# Substitutions in an antibody Fv against a DUF2268 protein

The target was the DUF2268 domain-containing putative Zn-dependent protease from Ruminococcus gnavus.

Target sequence (residues unprefixed): MIYKWPNEYTLSHLHVALAHETNHNVRFQFIKWKNDITLGEMIVNEGLAENFATFLYGEDKAGPWVTKTDIETLNEYIKPIIRDGLNVQGLENLNAYLYGDEMAALQNYPQVGLPYCSGYACGYHLIKHYLQKTGKNIVEATLLPAKEILDATEDFWNE

Starting Fv (heavy H: and light L:, each numbered sequentially): VH: QVQLVESGGGVVQPGRSLRLSCASSGFTLSKYFMHWVRQPPGKGLEWVAFIGIGGGLKYYSDSVKGRFTISRDNSKNTVYLQMNSLRAEDTALYYCAREDRLVPGVNMLAYWGQGTLVTVSS VL: EIVLTQSPSSLSASVQDRVTITCRASQVIGKLLAWFQQKPGKAPKLLIYAADKLQSGVPSRFRGSGSGTDFTLTISSLQPEDFATYYCQQSAYFPYTFGGGTKVDIK

Computed backbone of the complex, before any changes:
């Protein structure tokens, strides 16, 4: 999903990007992809993949789709918007939630008022919160249904 | 019934301070982004400030940045605008507005108060 | 900051005329553009959001259109109660900005 851009980061950190995509490949051997996937399910998938990559290579290797979002913007602006959209379906409708309005507008998809890669940043922190709360490691979490993770992290959306 | 009521306006000399309040009712304030928008007499609308749901994330127009501070007390259902180092050009009717989101949402300023007048003159 | 340029700044029209007001953004904002009506002594009233969606309770003679940088508010048959000033407003980027306004006077 993130391989469309940003190309500068991906080319210079190919091993981190491969770890991210490898997590997706492993997860989808156990969790079936659905065309009616919700935003909530998608941000879990992306959060797991990025946490796996940073587990392997360190948190300082998180991509710009995470690091360009400061924590205050995440907590006070992005989370409320994504929370309201957790049940949105249709890949064209998810685009702005995941990649932000600027990319969605370029592709003539609906805008939702979100900045650059908000869904990726949100997913990263959601999964980080889940791992800290439950004590599970990223390998265990990667095998779990998104519903289980979302149900266990309702407190994430309130702070 | 969504209701917003601004207060705290008045006549002050340049360089002085005022604090505006926006009392909200009919909704859970902590779930909504809030704004201040002002209108000088006989002139157009000017966006002033934004505050995120927790009160830490704030944005300002360049004309007020460094002088005005938006804040919120969600337990009191109130948003504030602290206006310091007031200038004649800050003379305006000050509105608070609630930013609504549709689910799945587009942000819009759907609810406004009646405004409170601030006059800065020597 | 994104500058919104409204044209015209004022106009006079007769009841039942078709009125067209334009708003041009200095940068691409997609469809994150709203239209407001303001009558003297009153708070602004939201008419159109997302460039072309009609707010609840707003008469269907109001229509918004456009995308990207160029936007239009059209009143298909002007009524006496439409005598007001109209503002566009963008919410794509902070700071949010308003257009300069268009005053509509009835002849």
């Amino acid at each position: 999903m993130i391989y469309k851009w940003p190309n500068e980061y991906t080319l210079s950190h190919l091993h981190v990007a491969l770890a991210h995509e490898t997590n997706h490949n492993v997860r989808f051997q156990f969790i079936k992809w659905k065309n009616d996937i919700t935003l909530g399910e998608m941000i879990v998938n992306e959060g797991l993949a990025e946490n796996f990559a940073t587990f392997l290579y360190g948190e300082d290797k998180a991509g710009p789709w995470v690091t360009k979002t400061d924590i205050e913007t995440l907590n006070e602006y992005i989370k409320p918007i994504i929370r309201d959209g957790l049940n949105v379906q249709g890949l064209e409708n998810l685009n702005a939630y995941l990649y932000g309005d600027e990319m969605a507008a370029l592709q003539n998809y609906p805008q939702v008022g979100l900045p650059y890669c908000s869904g990726y940043a949100c997913g990263y922190h959601l999964i980080k919160h889940y791992l800290q709360k439950t004590g599970k490691n990223i390998v265990e979490a990667t095998l779990l249904p998104a519903k289980e993770i979302l149900d266990a992290t309702e407190d994430f959306w309130n702070e | 019934q969504v209701q917003l009521v601004e207060s705290g306006g008045g006549v002050v000399q340049p360089g002085r301070s005022l604090r505006l309040s926006c009392a909200s009712s009919g909704f859970t304030l902590s779930k909504y982004f809030m704004h201040w928008v002002r209108q000088p007499p006989g002139k157009g609308l000017e966006w002033v400030a934004f505050i995120g749901i927790g009160g830490g994330l704030k944005y300002y127009s360049d004309s007020v940045k460094g002088r005005f501070t938006i804040s919120r007390d969600n337990s009191k259902n109130t948003v504030y605008l602290q206006m310091n180092s007031l200038r004649a050009e800050d003379t305006a009717l000050y509105y608070c507005a609630r930013e609504d989101r549709l689910v799945p949402g587009v942000n819009m300023l759907a609810y406004w108060g009646q405004g409170t007048l601030v006059t800065v003159s020597s | 900051e994104i500058v919104l340029t409204q044209s015209p700044s004022s106009l006079s029209a007769s009841v039942q005329d078709r009125v067209t007001i334009t708003c041009r953004a200095s940068q691409v904002i997609g469809k994150l553009l709203a239209w407001f009506q303001q009558k003297p002594g009153k708070a602004p009233k939201l008419l159109i959001y997302a460039a072309d969606k009609l707010q609840s309770g707003v008469p269907s003679r109001f229509r918004g259109s456009g995308s990207g940088t160029d936007f239009t508010l059209t009143i298909s048959s002007l009524q006496p109660e439409d005598f007001a000033t109209y503002y566009c407003q963008q919410s794509a980027y902070f700071p949010y900005t308003f257009g300069g306004g268009t005053k509509v006077d009835i002849k």

All structures and binding outcomes described here were computed, and none was measured.

1. The first variant carried H:L102->G in CDR-H3, where the leucine had no steady contact with the target. Owing to this substitution, the modelled complex strengthened, and the variant became the working design. The glycine made no lasting contact either, so the contacts did not explain the gain. Losing the side chain may have let the loop settle more comfortably.

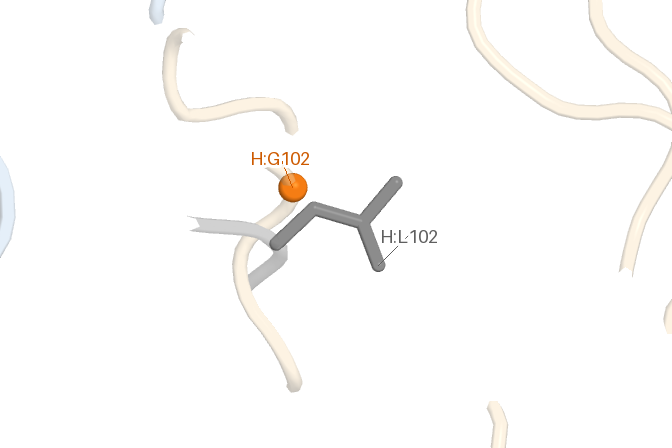
H:L102->G, with no target residue near enough to draw; close-ups show the old side chain in gray, the new one in orange and target residues in blue. Only one of the repeated predictions is pictured each time, with dashes for its possible hydrogen bonds; the text counts only contacts that most of the models share.

2. L:K31->N replaced a CDR-L1 lysine whose backbone hydrogen-bonded to Q111, in a target loop. The prediction made it a loser for binding, and the lysine stayed. Asparagine kept the same backbone bond, so the loss lay in something the contacts did not show, perhaps the longer-range attraction of lysine to an acidic target.

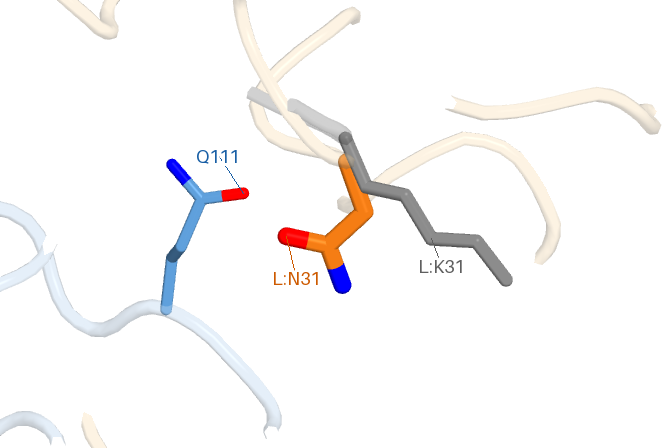
L:K31->N beside target Q111.

3. H:L57->I + L:Y96->F altered CDR-H2 and CDR-L3 together. The leucine had rested against E72 and E76 on a target helix and bonded to E76 through its backbone, while the tyrosine had only grazed target Y77. This variant probably bound far less strongly, and it was dropped. It could not be placed reliably on the target, leaving no new contacts to inspect. Isoleucine branches closer to the backbone and may have disturbed CDR-H2, but neither substitution could be blamed separately.

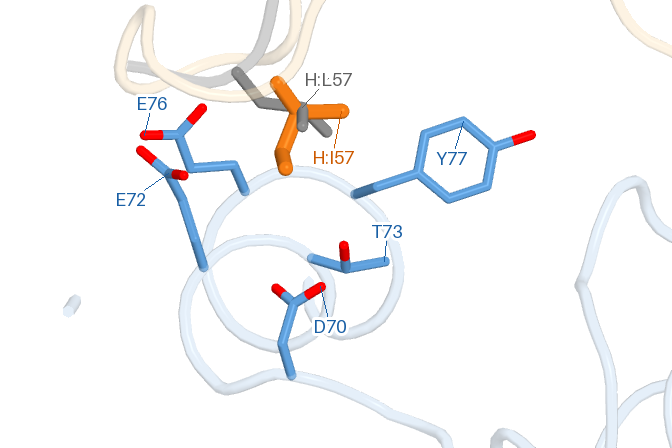
H:L57->I with target D70, E72, T73, E76 and Y77.

4. H:G54->N added a side chain to a CDR-H2 glycine that had just brushed target E76. The binder bearing it was predicted to engage the target less tightly than the working design, which was retained. The asparagine lay against E76 and formed a backbone hydrogen bond to it. However, H:L57 lost its bond to E76, and H:I53 traded its bond with the E76 backbone for one with the side chain. The new contact apparently came at the expense of its neighbours' geometry.

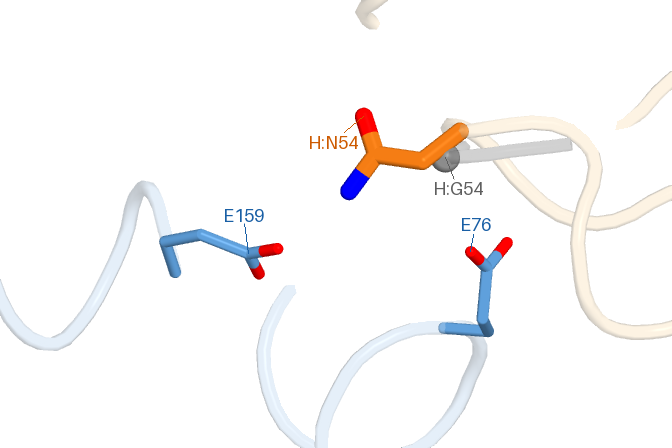
H:G54->N with target E76 and E159.

5. H:G54->D put aspartate in place of the same glycine at the edge of target E76. In predicted binding, the advantage went to the working design by a wide margin, so the glycine stayed. No dependable bound arrangement emerged. A negative charge beside a glutamate plausibly added repulsion to the cost of giving up a flexible glycine.

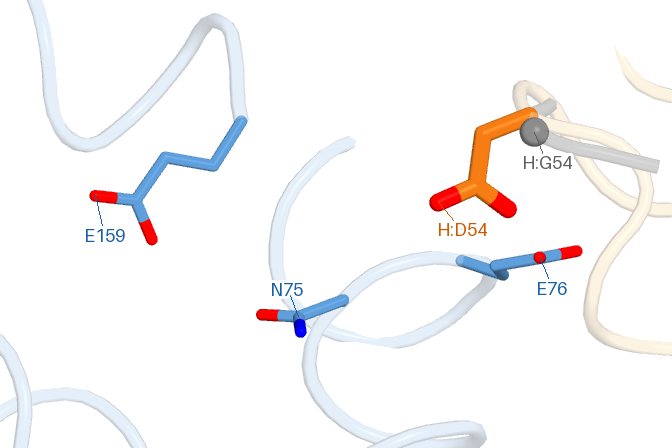
H:G54->D, overlaid on the working design's pose, with target N75, E76 and E159.

6. H:G55->Y changed the adjacent glycine, whose backbone had hydrogen-bonded to target E76. The computed consequence was greatly weakened binding, and the variant was set aside. Its position on the target was too uncertain to read contacts from. The loop may have needed a backbone shape that glycine adopts easily, or lacked room for an aromatic ring.

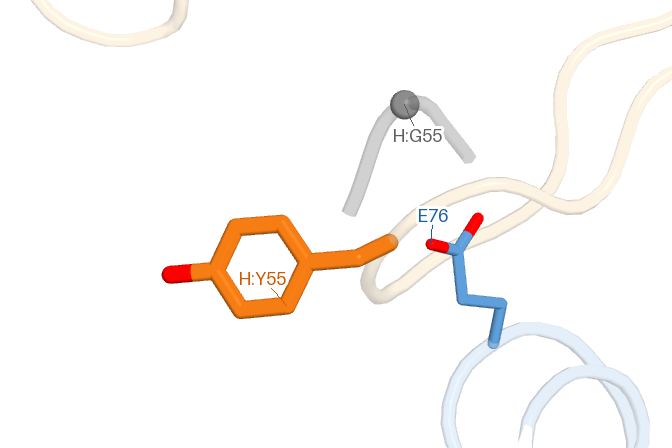
H:G55->Y, overlaid on the working design's pose, with target E76.

7. H:G52->Q + H:L57->V changed both flanks of this loop. The glycine had made glancing contact with target E76, and the leucine had leaned on E72 and E76 while its backbone bonded to E76. With the pair in place, the modelled complex weakened sharply, and neither substitution was kept. No trustworthy docked structure resulted. Glutamine may have crowded the loop, or valine, branched like the isoleucine of variant 3, may have fitted poorly. Their effects could not be separated.

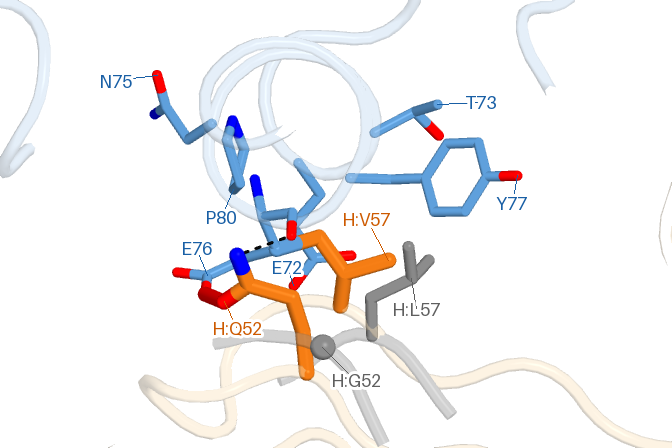
H:G52->Q + H:L57->V with target E72, T73, N75, E76, Y77 and P80.

8. L:Y96->L replaced the CDR-L3 tyrosine that skimmed target Y77. I'd call the predicted result about neutral for binding, and the working design stayed as it was. Leucine had no steady contact with the target, which suggested that the ring had contributed little. That tolerance also pointed toward H:L57->I as the trouble in variant 3, without proving it.

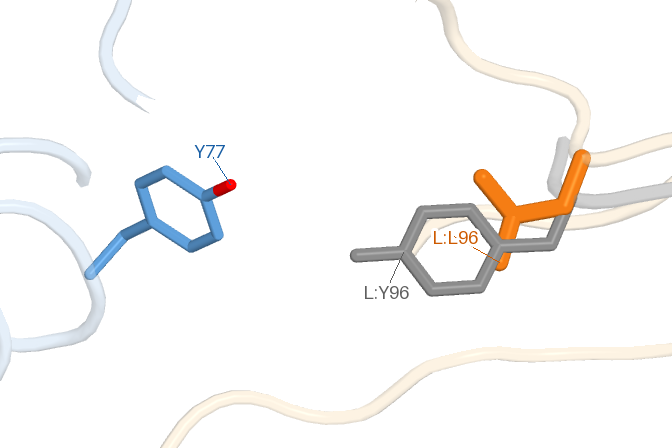
L:Y96->L near target Y77.

9. L:L32->H exchanged a CDR-L1 leucine that had nestled against target Q111. This variant was expected to bind much less strongly and was discarded. It yielded no reliable complex, so any explanation was tentative. A flat, polar imidazole may have been a poor replacement for the aliphatic surface on which Q111 had rested.

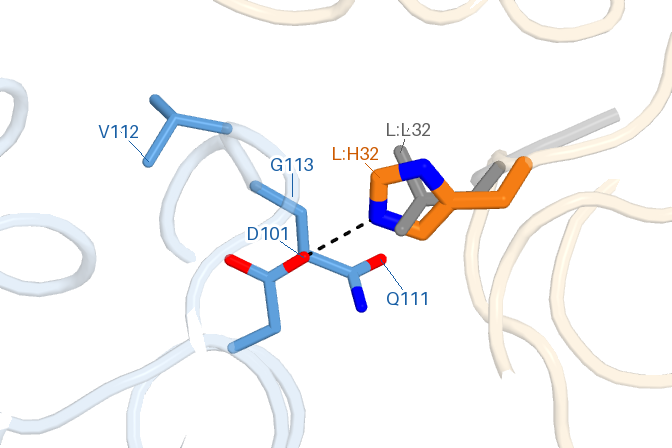
L:L32->H with target D101, Q111, V112 and G113.

10. H:G56->K replaced another CDR-H2 glycine that bonded to target E76 through its backbone. In the model, the binder bearing the lysine engaged the target more tightly than the working design and took its place. The backbone bond survived, the new side chain lay against target E72, and H:V103 in CDR-H3 gained contact with target D84. Lysine's length and positive charge likely suited this acidic stretch of helix, although no salt bridge was seen from it.

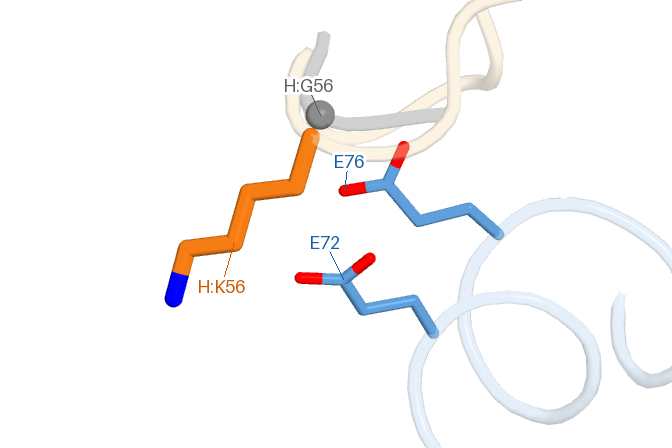
H:G56->K with target E72 and E76.

11. H:G54->K placed a lysine two positions earlier, where the glycine backbone now hydrogen-bonded to target E76. The comparison of predicted binding favored the working design, which was kept. The lysine preserved that bond, pressed against E76 and reached the backbones of target N158 and E159 with hydrogen bonds. Yet H:I53 lost its bond to the E76 backbone, as in variant 4. Neutral, acidic and basic replacements had now all fared worse, suggesting that the loop's shape depended on glycine here.

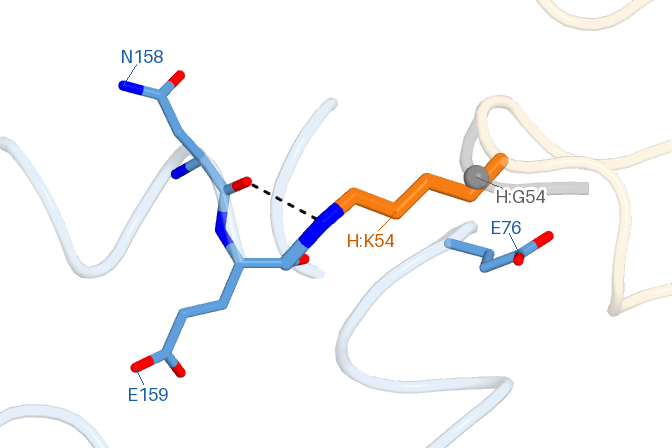
H:G54->K with target E76, N158 and E159.

12. H:I53->L + H:G55->E changed two more CDR-H2 residues at once. The isoleucine had touched target E76 and P80 and shared a main-chain hydrogen bond with E76, to which the glycine backbone also bonded. The predicted consequence was weakened binding, and the pair was left behind. Both hydrogen bonds persisted, but the leucine packed only against P80, and H:V103 lost its contact with target D84. Poorer packing, an acidic side chain near E76, or both could have been responsible.

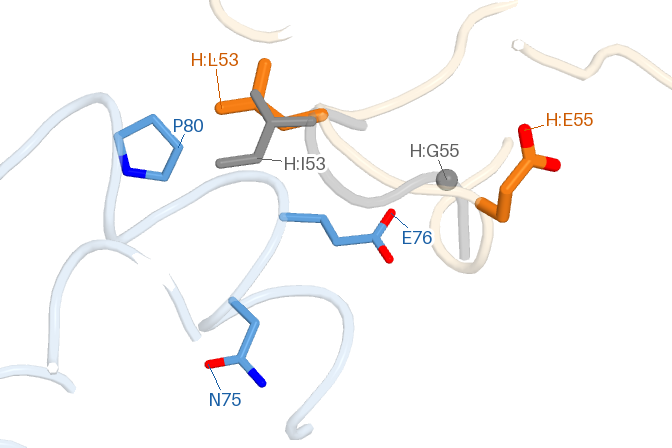
H:I53->L + H:G55->E with target N75, E76 and P80.

13. H:K56->S shortened the lysine that lay along target E72 and bonded to E76 through its backbone. Owing to the serine, the computed complex weakened, so the lysine remained. Serine kept the backbone bond and added side-chain hydrogen bonds to E72 and E76, but gave up the packing against E72. Surface hydrogen bonds compete with water, and these were probably worth less than lysine's reach and charge.

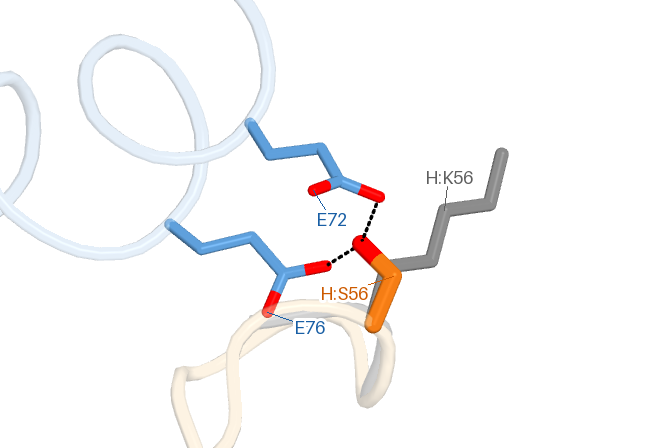
H:K56->S with target E72 and E76.

14. H:I53->V + L:S91->K trimmed the isoleucine that touched target E76 and P80 and bonded to the E76 backbone, and replaced a CDR-L3 serine with no steady target contact. I'd call the pair a predicted winner for binding, and both substitutions were carried forward. Valine preserved the isoleucine's contacts, while the lysine found no stable partner on the target, so the contacts did not explain the gain. Valine shares the branching that leucine lacks next to the backbone, and lysine may have added distant electrostatic attraction, but neither was tested alone.

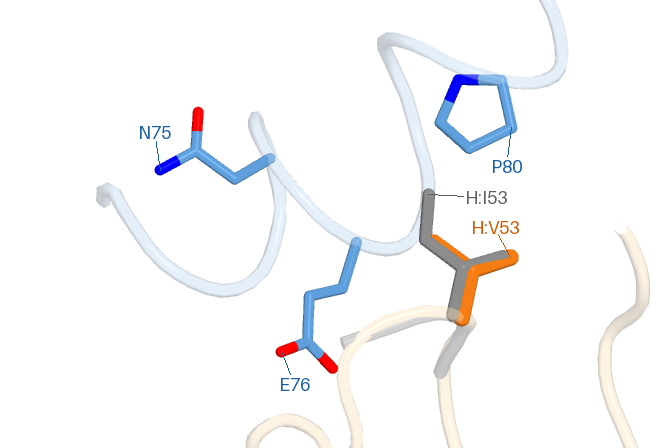
H:I53->V with target N75, E76 and P80.

The best design overall was variant 14, which combined H:I53->V + H:G56->K + H:L102->G + L:S91->K. It was predicted to bind far better than the starting Fv, and its interface was modelled with confidence.

Final sequence: VH: QVQLVESGGGVVQPGRSLRLSCASSGFTLSKYFMHWVRQPPGKGLEWVAFIGVGGKLKYYSDSVKGRFTISRDNSKNTVYLQMNSLRAEDTALYYCAREDRGVPGVNMLAYWGQGTLVTVSS VL: EIVLTQSPSSLSASVQDRVTITCRASQVIGKLLAWFQQKPGKAPKLLIYAADKLQSGVPSRFRGSGSGTDFTLTISSLQPEDFATYYCQQKAYFPYTFGGGTKVDIK

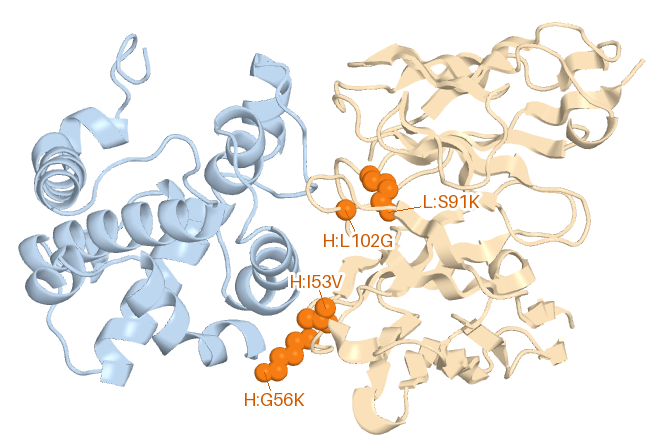
The whole final complex, with the target in pale blue, the binder in pale orange and the side chains that differ from the start as orange spheres.

The predictions favored a binder whose CDR-H2 backbone, from H:V53 through H:L57, cradled target E76 in hydrogen bonds. That loop did best with valine or isoleucine at H:53 against E76 and P80, a long, positive lysine at H:56 against E72, and leucine at H:57 against E72, T73 and E76. Glycine was preferred at H:54 and H:55, and possibly at H:52. The evidence for H:52, H:53 and H:57 came only from paired substitutions.

Around this loop, the aromatic H:F33 covered target Y77, P80 and I81, and H:F50 also met Y77. H:R101 lay against P80 and I81 and formed a salt bridge with D84, which H:V103 touched as well. These binder positions were never varied. On the light chain, the predictions favored lysine at L:31 and leucine at L:32 beside target Q111. Away from direct contact, they favored glycine at H:102 and accommodated lysine at L:91.

The models argued against acidic residues near target E76, an aromatic ring at H:55 and histidine at L:32. They also disfavored every side chain tried at H:54, where extra contacts did not appear to make up for disturbing the loop's backbone hold on E76.